User: The target is a group-specific protein from the Bacillus cereus group. Where does this nanobody sit on it?

Target: MKQVKHNDFYFGKVKWNEMFEDELDLVNALKLIEIDKFKKNCNGYEFIEGFQKTLMRKGELSKPQMTQLKRLAKQVYKYHNNL

Starting nanobody: QVQLQESGGGLVQAGGSLRLSCAASGGMSLFETVAWFRQAPGKAREFAAGIRLSDGSTDYEDSVKGRFTISRDNAKNTMYLQMNSLKPEDTAVYYCAAGIFDFEEIPPGEEDYNYWGKGTQVTVSS

The predicted pose of the binder on its target:
């Protein structure tokens, strides 16, 4: 997981690969999310929970699911960095 | 959960102005895009204006371009739609919508927005 400055995160164009090293880093961060804690401070818990359930059942996300997870990368990053 | 609430609708004469507000309970800063859609009687709901919150870029449906301005106030978790030079064909229910997915552009389709307000009526009389 990469370091992102507070102002860049909130007011700049930050892409998923500026927050995470690669897809594996993002997937590992997804796996560590506790949904009840995520709900309190982040948006989109329904999608996060769905991705976690897919990983438990199938061991991987599909390419469209990975693309959608990348579109939520800011929420995942916010959760792990207490932003 | 996040709730969006529109206000500022009403009755106005053609050529007049209205300012719509959309307030987000829980904060506006984590949305990727906020947009206004509108639905005229008997018609499909259509994109009117949108703003991408990370960079402030905007997009407008052709029929409102130059007359409507979308803006934000991050300190108050509020988005605005300034509507000038209103016409009878602008009569519609106006909906605030917010998306949490980073599409890198403002999506024009309602299917890409995750949270919706209940709508506010705008009526433009001739």

Expert: On a lysine-rich surface of helices and loops. All structures and outcomes here come from computation, not measurement. Numbering runs sequentially along each chain, and each round modifies the parent, the best design so far.

User: CDR3's Asp102 lies against target Arg71, their backbones hydrogen-bonded. Would Asp102 to Met make a stronger or weaker candidate?

Expert: Weaker, by prediction, with no reliable placement. Losing a negative charge beside arginine may be the cost.

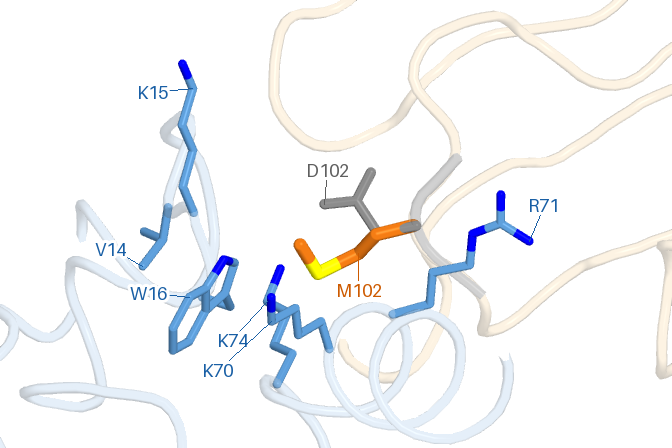
Asp102 to Met near target Arg71 and Lys74, with the old side chain gray, the new orange and target residues blue. In every panel, a dashed line is a polar contact in that particular model; only those that persist from model to model count as bonds in the text.

User: CDR3's Ile100 rests on target Asn43, Phe47 and Leu72. With Ile100 to Lys, is modelled binding more or less avid?

Expert: Far less avid, and the pose is uncertain. A charged amine probably suits this largely hydrophobic patch poorly.

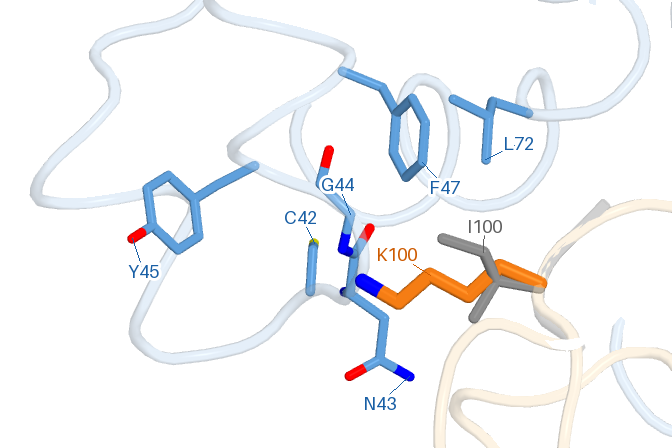
Ile100 to Lys, overlaid on the parent's pose, near target Asn43, Phe47 and Leu72.

User: CDR3's Glu104 grazes target Lys15. Does Glu104 to Lys raise, lower or preserve predicted binding?

Expert: It lowers it. No dependable pose emerges, but repulsion between the two lysines is plausible.

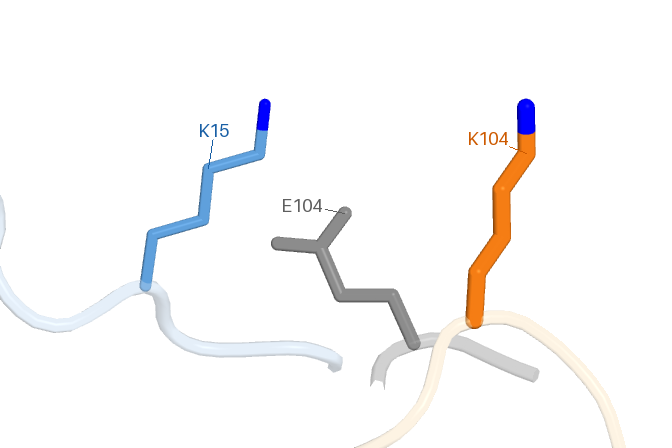
Glu104 to Lys beside target Lys15.

User: Is Asp102 to Asn, at the contact with target Arg71, predicted to strengthen or weaken binding?

Expert: To weaken it greatly, leaving the placement unclear. Asparagine is nearly aspartate's shape but neutral, which suggests the charge matters.

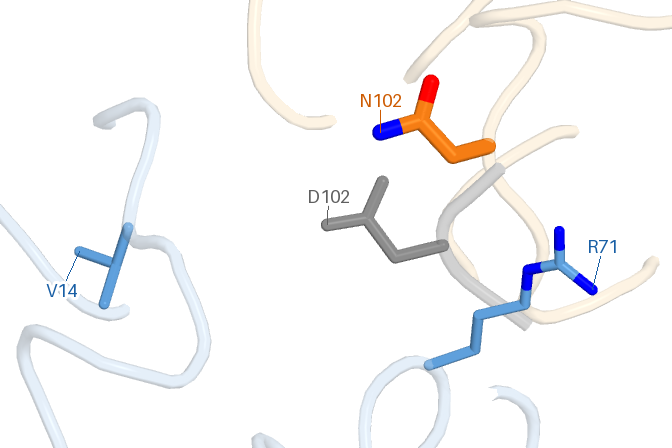
Asp102 to Asn, overlaid on the parent's pose, near target Val14 and Arg71.

User: CDR1's Leu30 touches target Lys78, and its backbone hydrogen-bonds to target Gln75. Does Leu30 to Ile hold the target more firmly?

Expert: No, less firmly in the prediction, with no settled pose. Branching closer to the backbone may fit badly here.

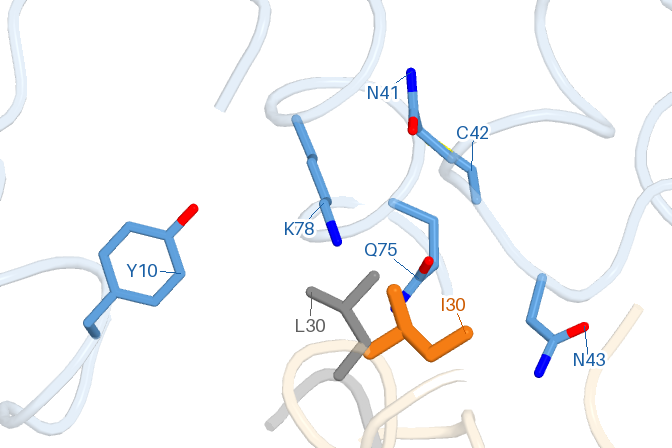
Leu30 to Ile near target Tyr10, Gln75 and Lys78.

User: CDR1's Met28 has no consistent target contact. Would Met28 to Asp be a stronger or weaker candidate?

Expert: Far stronger, as computed, and it becomes the parent. Asp28 only brushes target Asn41 and Lys78, while binder Leu30 gains contact with target Lys74. An acid near this basic surface may help seat the loop.

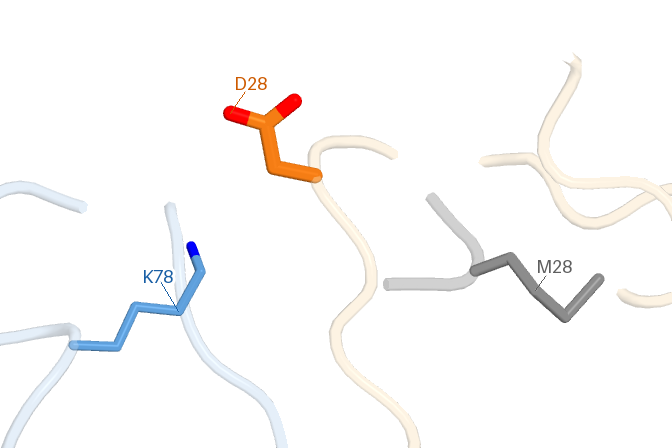
Met28 to Asp near target Lys78, with the old binder overlaid on the new pose.

User: Asp102 still meets target Arg71. Is Asp102 to Leu expected to bind more or less avidly than the new parent?

Expert: Less avidly. Leucine keeps the backbone bond and touches target Arg71 and Lys74, and binder Glu32 gains a salt bridge to that lysine. These gains apparently cannot replace aspartate's charge.

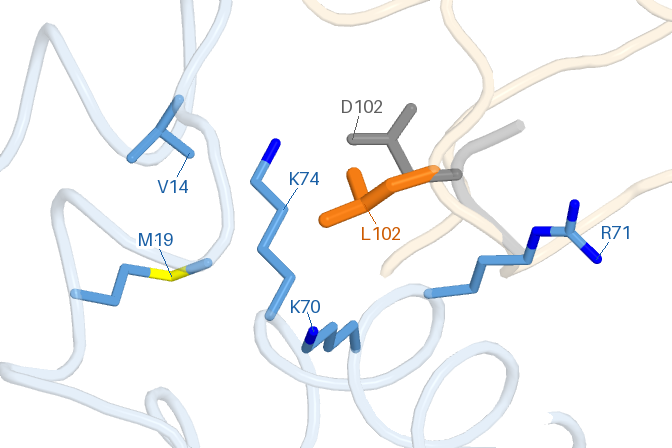
Asp102 to Leu near target Arg71 and Lys74.

User: Ile100 now touches target Asn43 and Leu72. Does Ile100 to Val raise, lower or preserve binding?

Expert: It lowers predicted binding. Both contacts survive, and binder Asn114 reaches target Phe47, but the smaller valine probably fills the space less well.

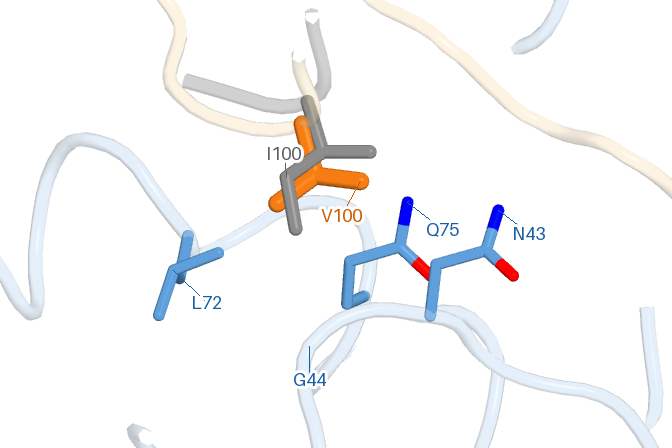
Ile100 to Val near target Asn43 and Leu72.

User: Leu30 now nestles among target Phe9, Tyr10, Lys74 and Lys78, its backbone hydrogen-bonded to target Asn43 and Gln75. Should Leu30 to Arg strengthen or weaken binding?

Expert: It is predicted to weaken it sharply, with no trustworthy pose. The nearby lysines likely repel arginine.

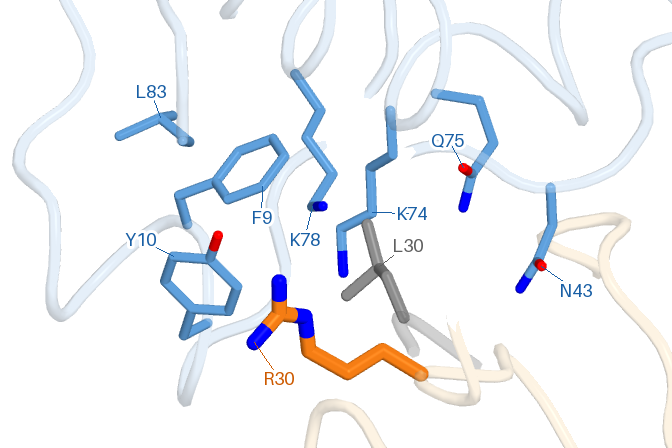
Leu30 to Arg among target Phe9, Tyr10, Lys74 and Lys78.

User: CDR2's Leu53 grazes target Tyr10, Asp102 meets target Arg71, and CDR3's Tyr115 skims target Asn43 and Gly44. Do Leu53 to Arg, Asp102 to Glu and Tyr115 to Asn together give a firmer hold?

Expert: No, the modelled hold is looser. Arg53 hydrogen-bonds to target Tyr10's backbone but approaches the like-charged target Lys74, which pairs with binder Glu32. Glu102 retains only its backbone bond, Asn115 makes no lasting contact, and Leu30 loses its bond to target Asn43. No single substitution can be blamed.

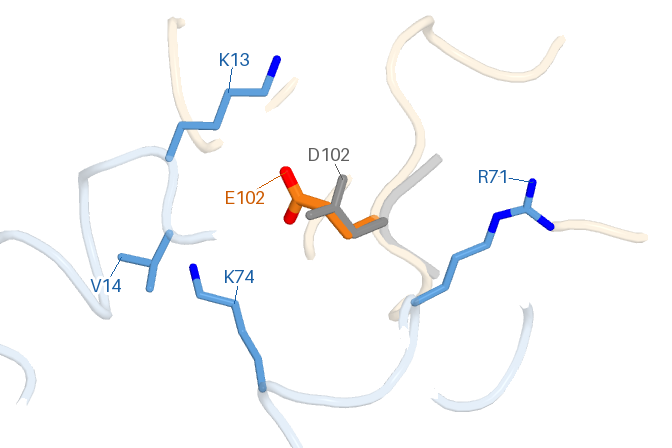
Asp102 to Glu near target Lys13, Arg71 and Lys74.

User: CDR1's Ser29 brushes target Asn43, which Ile100 and Tyr115 also touch. Would Ser29 to Gln, Ile100 to Thr and Tyr115 to His make a stronger or weaker candidate?

Expert: Much weaker, by prediction, and it cannot be placed reliably. A small, polar threonine beside target Leu72 may contribute, though its effect is not isolated.

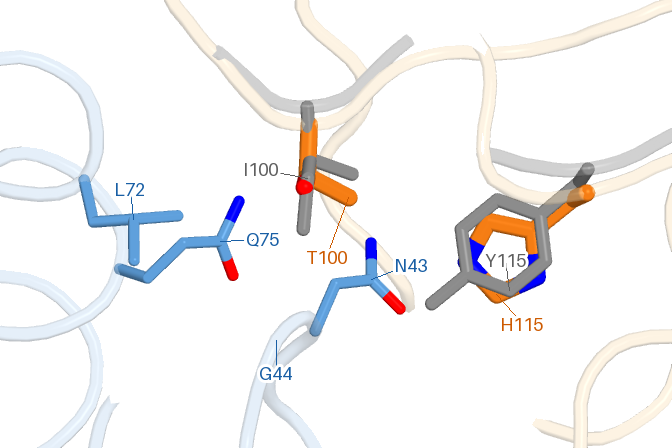
Ile100 to Thr and Tyr115 to His near target Asn43, Gly44 and Leu72.

User: With Leu30 to Asp, among the target's aromatic rings and lysines, is computed binding more or less avid?

Expert: Far less avid. Asp30 keeps only the backbone bond to target Asn43, although binder Glu32 pairs with target Lys74 and Ile100 reaches target Phe47. Position 30 seems to need leucine's shape and nonpolar bulk, even amid positive charges.

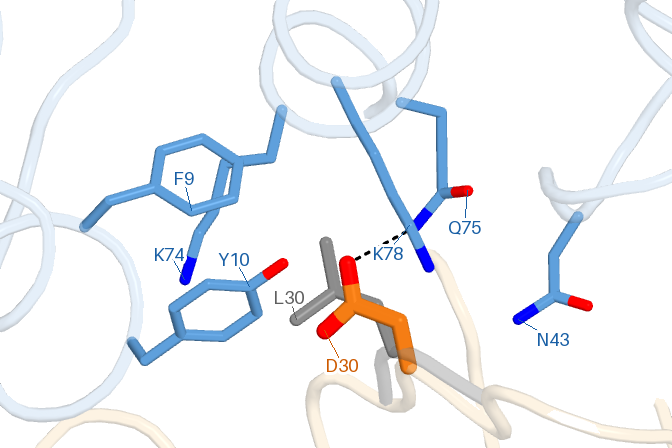
Leu30 to Asp near target Tyr10, Asn43 and Lys74.

User: Asp28 skims target Asn41 and Lys78, Leu30 occupies its niche, and CDR3's Ile106 has no stable target contact. Do Asp28 to Met, Leu30 to Arg and Ile106 to Leu raise, lower or preserve binding?

Expert: They lower predicted binding greatly, with no clear pose. That fits the earlier rounds at positions 28 and 30, while Leu106's share is unknown.

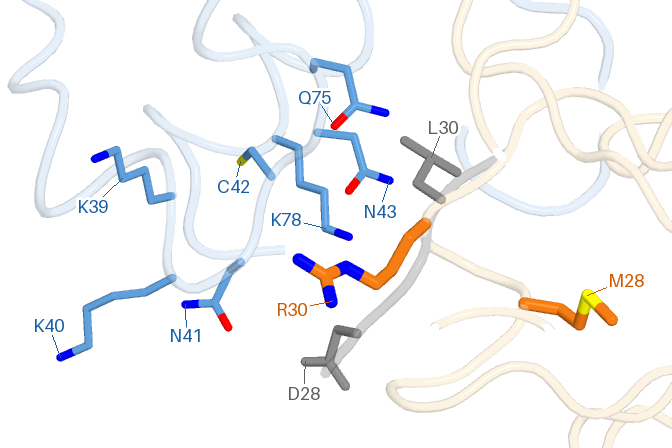
Leu30 to Arg and Asp28 to Met near target Asn41, Asn43 and Lys78.

User: CDR1's Glu32 lightly contacts target Lys74. Is Glu32 to Lys predicted to strengthen or weaken binding?

Expert: To weaken it severely, leaving the pose unresolved. Charges act at a distance, so even a glancing contact could turn repulsive.

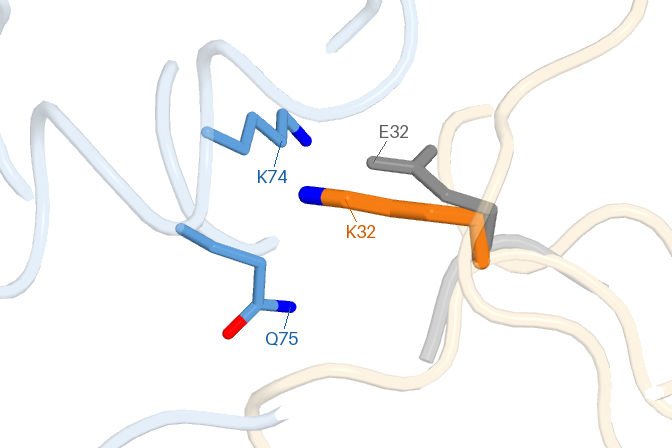
Glu32 to Lys, overlaid on the parent's pose, near target Lys74 and Gln75.

User: CDR3's Phe103 leans on target Arg71. Does Phe103 to Tyr leave the target more firmly bound?

Expert: Yes, more firmly as modelled, and it is carried forward. The ring stays against the arginine, while Leu30 gains packing with target Gln75 and Ile100 with target Phe47. The contacts reveal no specific role for the added hydroxyl.

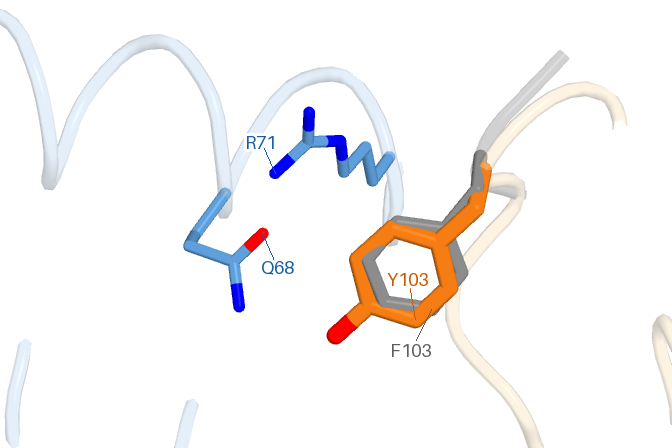
Phe103 to Tyr near target Gln68 and Arg71.

User: Ser29 brushes target Asn43. In CDR2, Arg52 sits near target Lys13, with which Asp55 packs and forms a salt bridge. Would Ser29 to Gly, Arg52 to Glu and Asp55 to Gln make a stronger or weaker candidate?

Expert: Stronger, by prediction, so all three enter the parent. Gly29's backbone hydrogen-bonds to target Asn43. Target Lys13 lies against Glu52 and Gln55 and forms salt bridges with Glu52 and Asp102. Binder Ser54 meets target Phe11, though Leu30 loses packing with target Phe9, Gln75 and Lys78. Turning repulsion into attraction plausibly helps, but the credit belongs to the set.

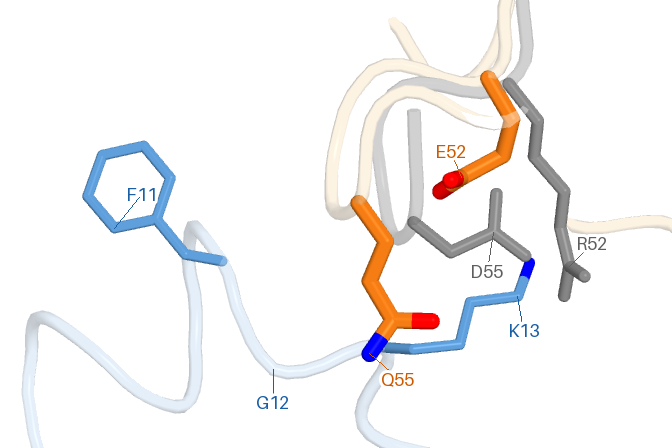
Asp55 to Gln and Arg52 to Glu near target Phe11 and Lys13.

User: Glu32 still just reaches target Lys74. Is Glu32 to Tyr expected to bind more or less avidly?

Expert: Far less avidly. Tyrosine rests on that lysine, binder Val2 meets target Asn43, and Asp28 engages target Cys42 and Asn43. However, Gly29 loses its hydrogen bond and Glu52 its hold on target Lys13. Losing the acid or adding bulk may shift the binder.

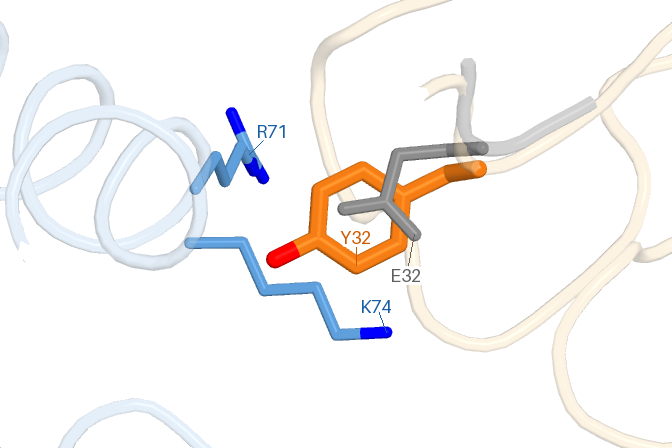
Glu32 to Tyr near target Arg71 and Lys74.

User: In CDR3, Phe101 sits among target Phe47, Gln68, Arg71 and Leu72, Asp102 engages target Lys13 and Arg71, and Asn114 grazes target Phe47. Do Phe101 to Ile, Asp102 to Tyr and Asn114 to Thr raise, lower or preserve binding?

Expert: They lower computed binding steeply, and no convincing pose remains. Removing both a well-packed ring and a salt bridge is a likely cause, though the effects cannot be separated.

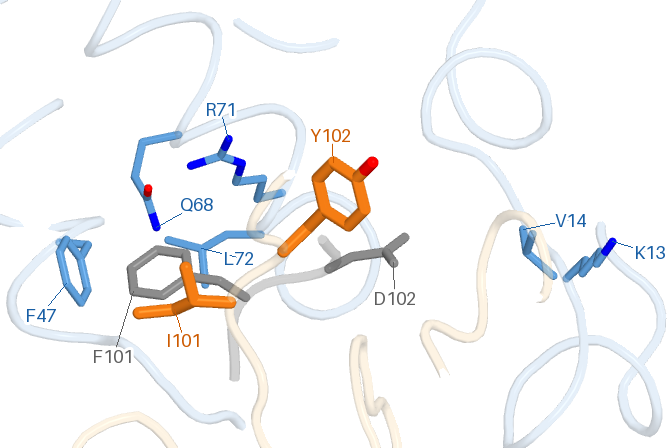
Phe101 to Ile and Asp102 to Tyr near target Lys13, Phe47 and Arg71.

User: Glu52 and Asp102 pair with target Lys13, and Tyr115 skims target Asn43 and Gly44. Are Glu52 to Tyr, Asp102 to Lys and Tyr115 to Gln predicted to strengthen or weaken binding?

Expert: To weaken it greatly, with the placement in doubt. Target Lys13 loses both acidic partners and faces a new positive charge, which probably contributes.

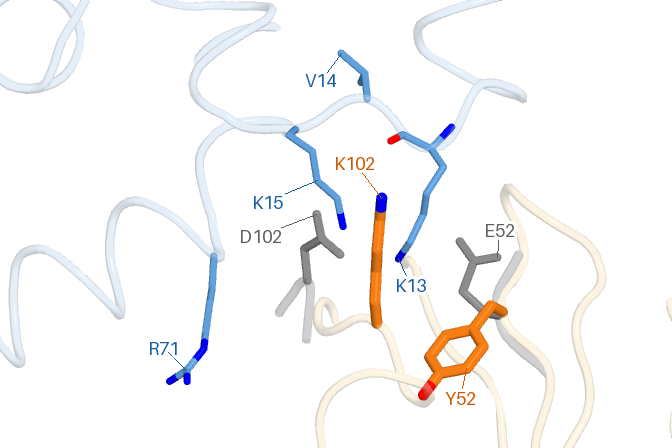
Asp102 to Lys and Glu52 to Tyr, overlaid on the parent's pose, near target Lys13 and Arg71.

User: Which design is best overall?

Expert: The one carrying Met28 to Asp, Ser29 to Gly, Arg52 to Glu, Asp55 to Gln and Phe103 to Tyr. Its predicted interface is confident and far better than the starting one.

Final nanobody: QVQLQESGGGLVQAGGSLRLSCAASGGDGLFETVAWFRQAPGKAREFAAGIELSQGSTDYEDSVKGRFTISRDNAKNTMYLQMNSLKPEDTAVYYCAAGIFDYEEIPPGEEDYNYWGKGTQVTVSS

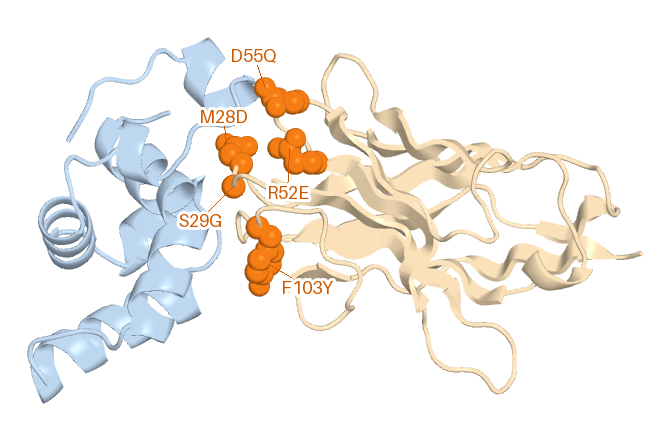
The final complex, with the target pale blue, the binder pale orange and changed side chains as orange spheres.

User: What does this target want from a binder?

Expert: The predictions favor hydrophobic anchors surrounded by acids. Leu30 lies on target Tyr10 and Lys74, while Ile100 and Phe101 cover target Phe47 and Leu72. Tyrosine is preferred at 103, against target Arg71, and CDR1's backbone hydrogen-bonds to target Asn43, Gln75 and Lys78.

Around these, Glu52 and Asp102 pair with target Lys13, and Glu104 with target Lys15. Acids are also favored at 28 and 32, near target Lys78 and Lys74.

The predictions argue against neutralizing or reversing those acids, putting charge at 30 or a lysine at 100, and even conservative reshaping of Leu30 or Ile100.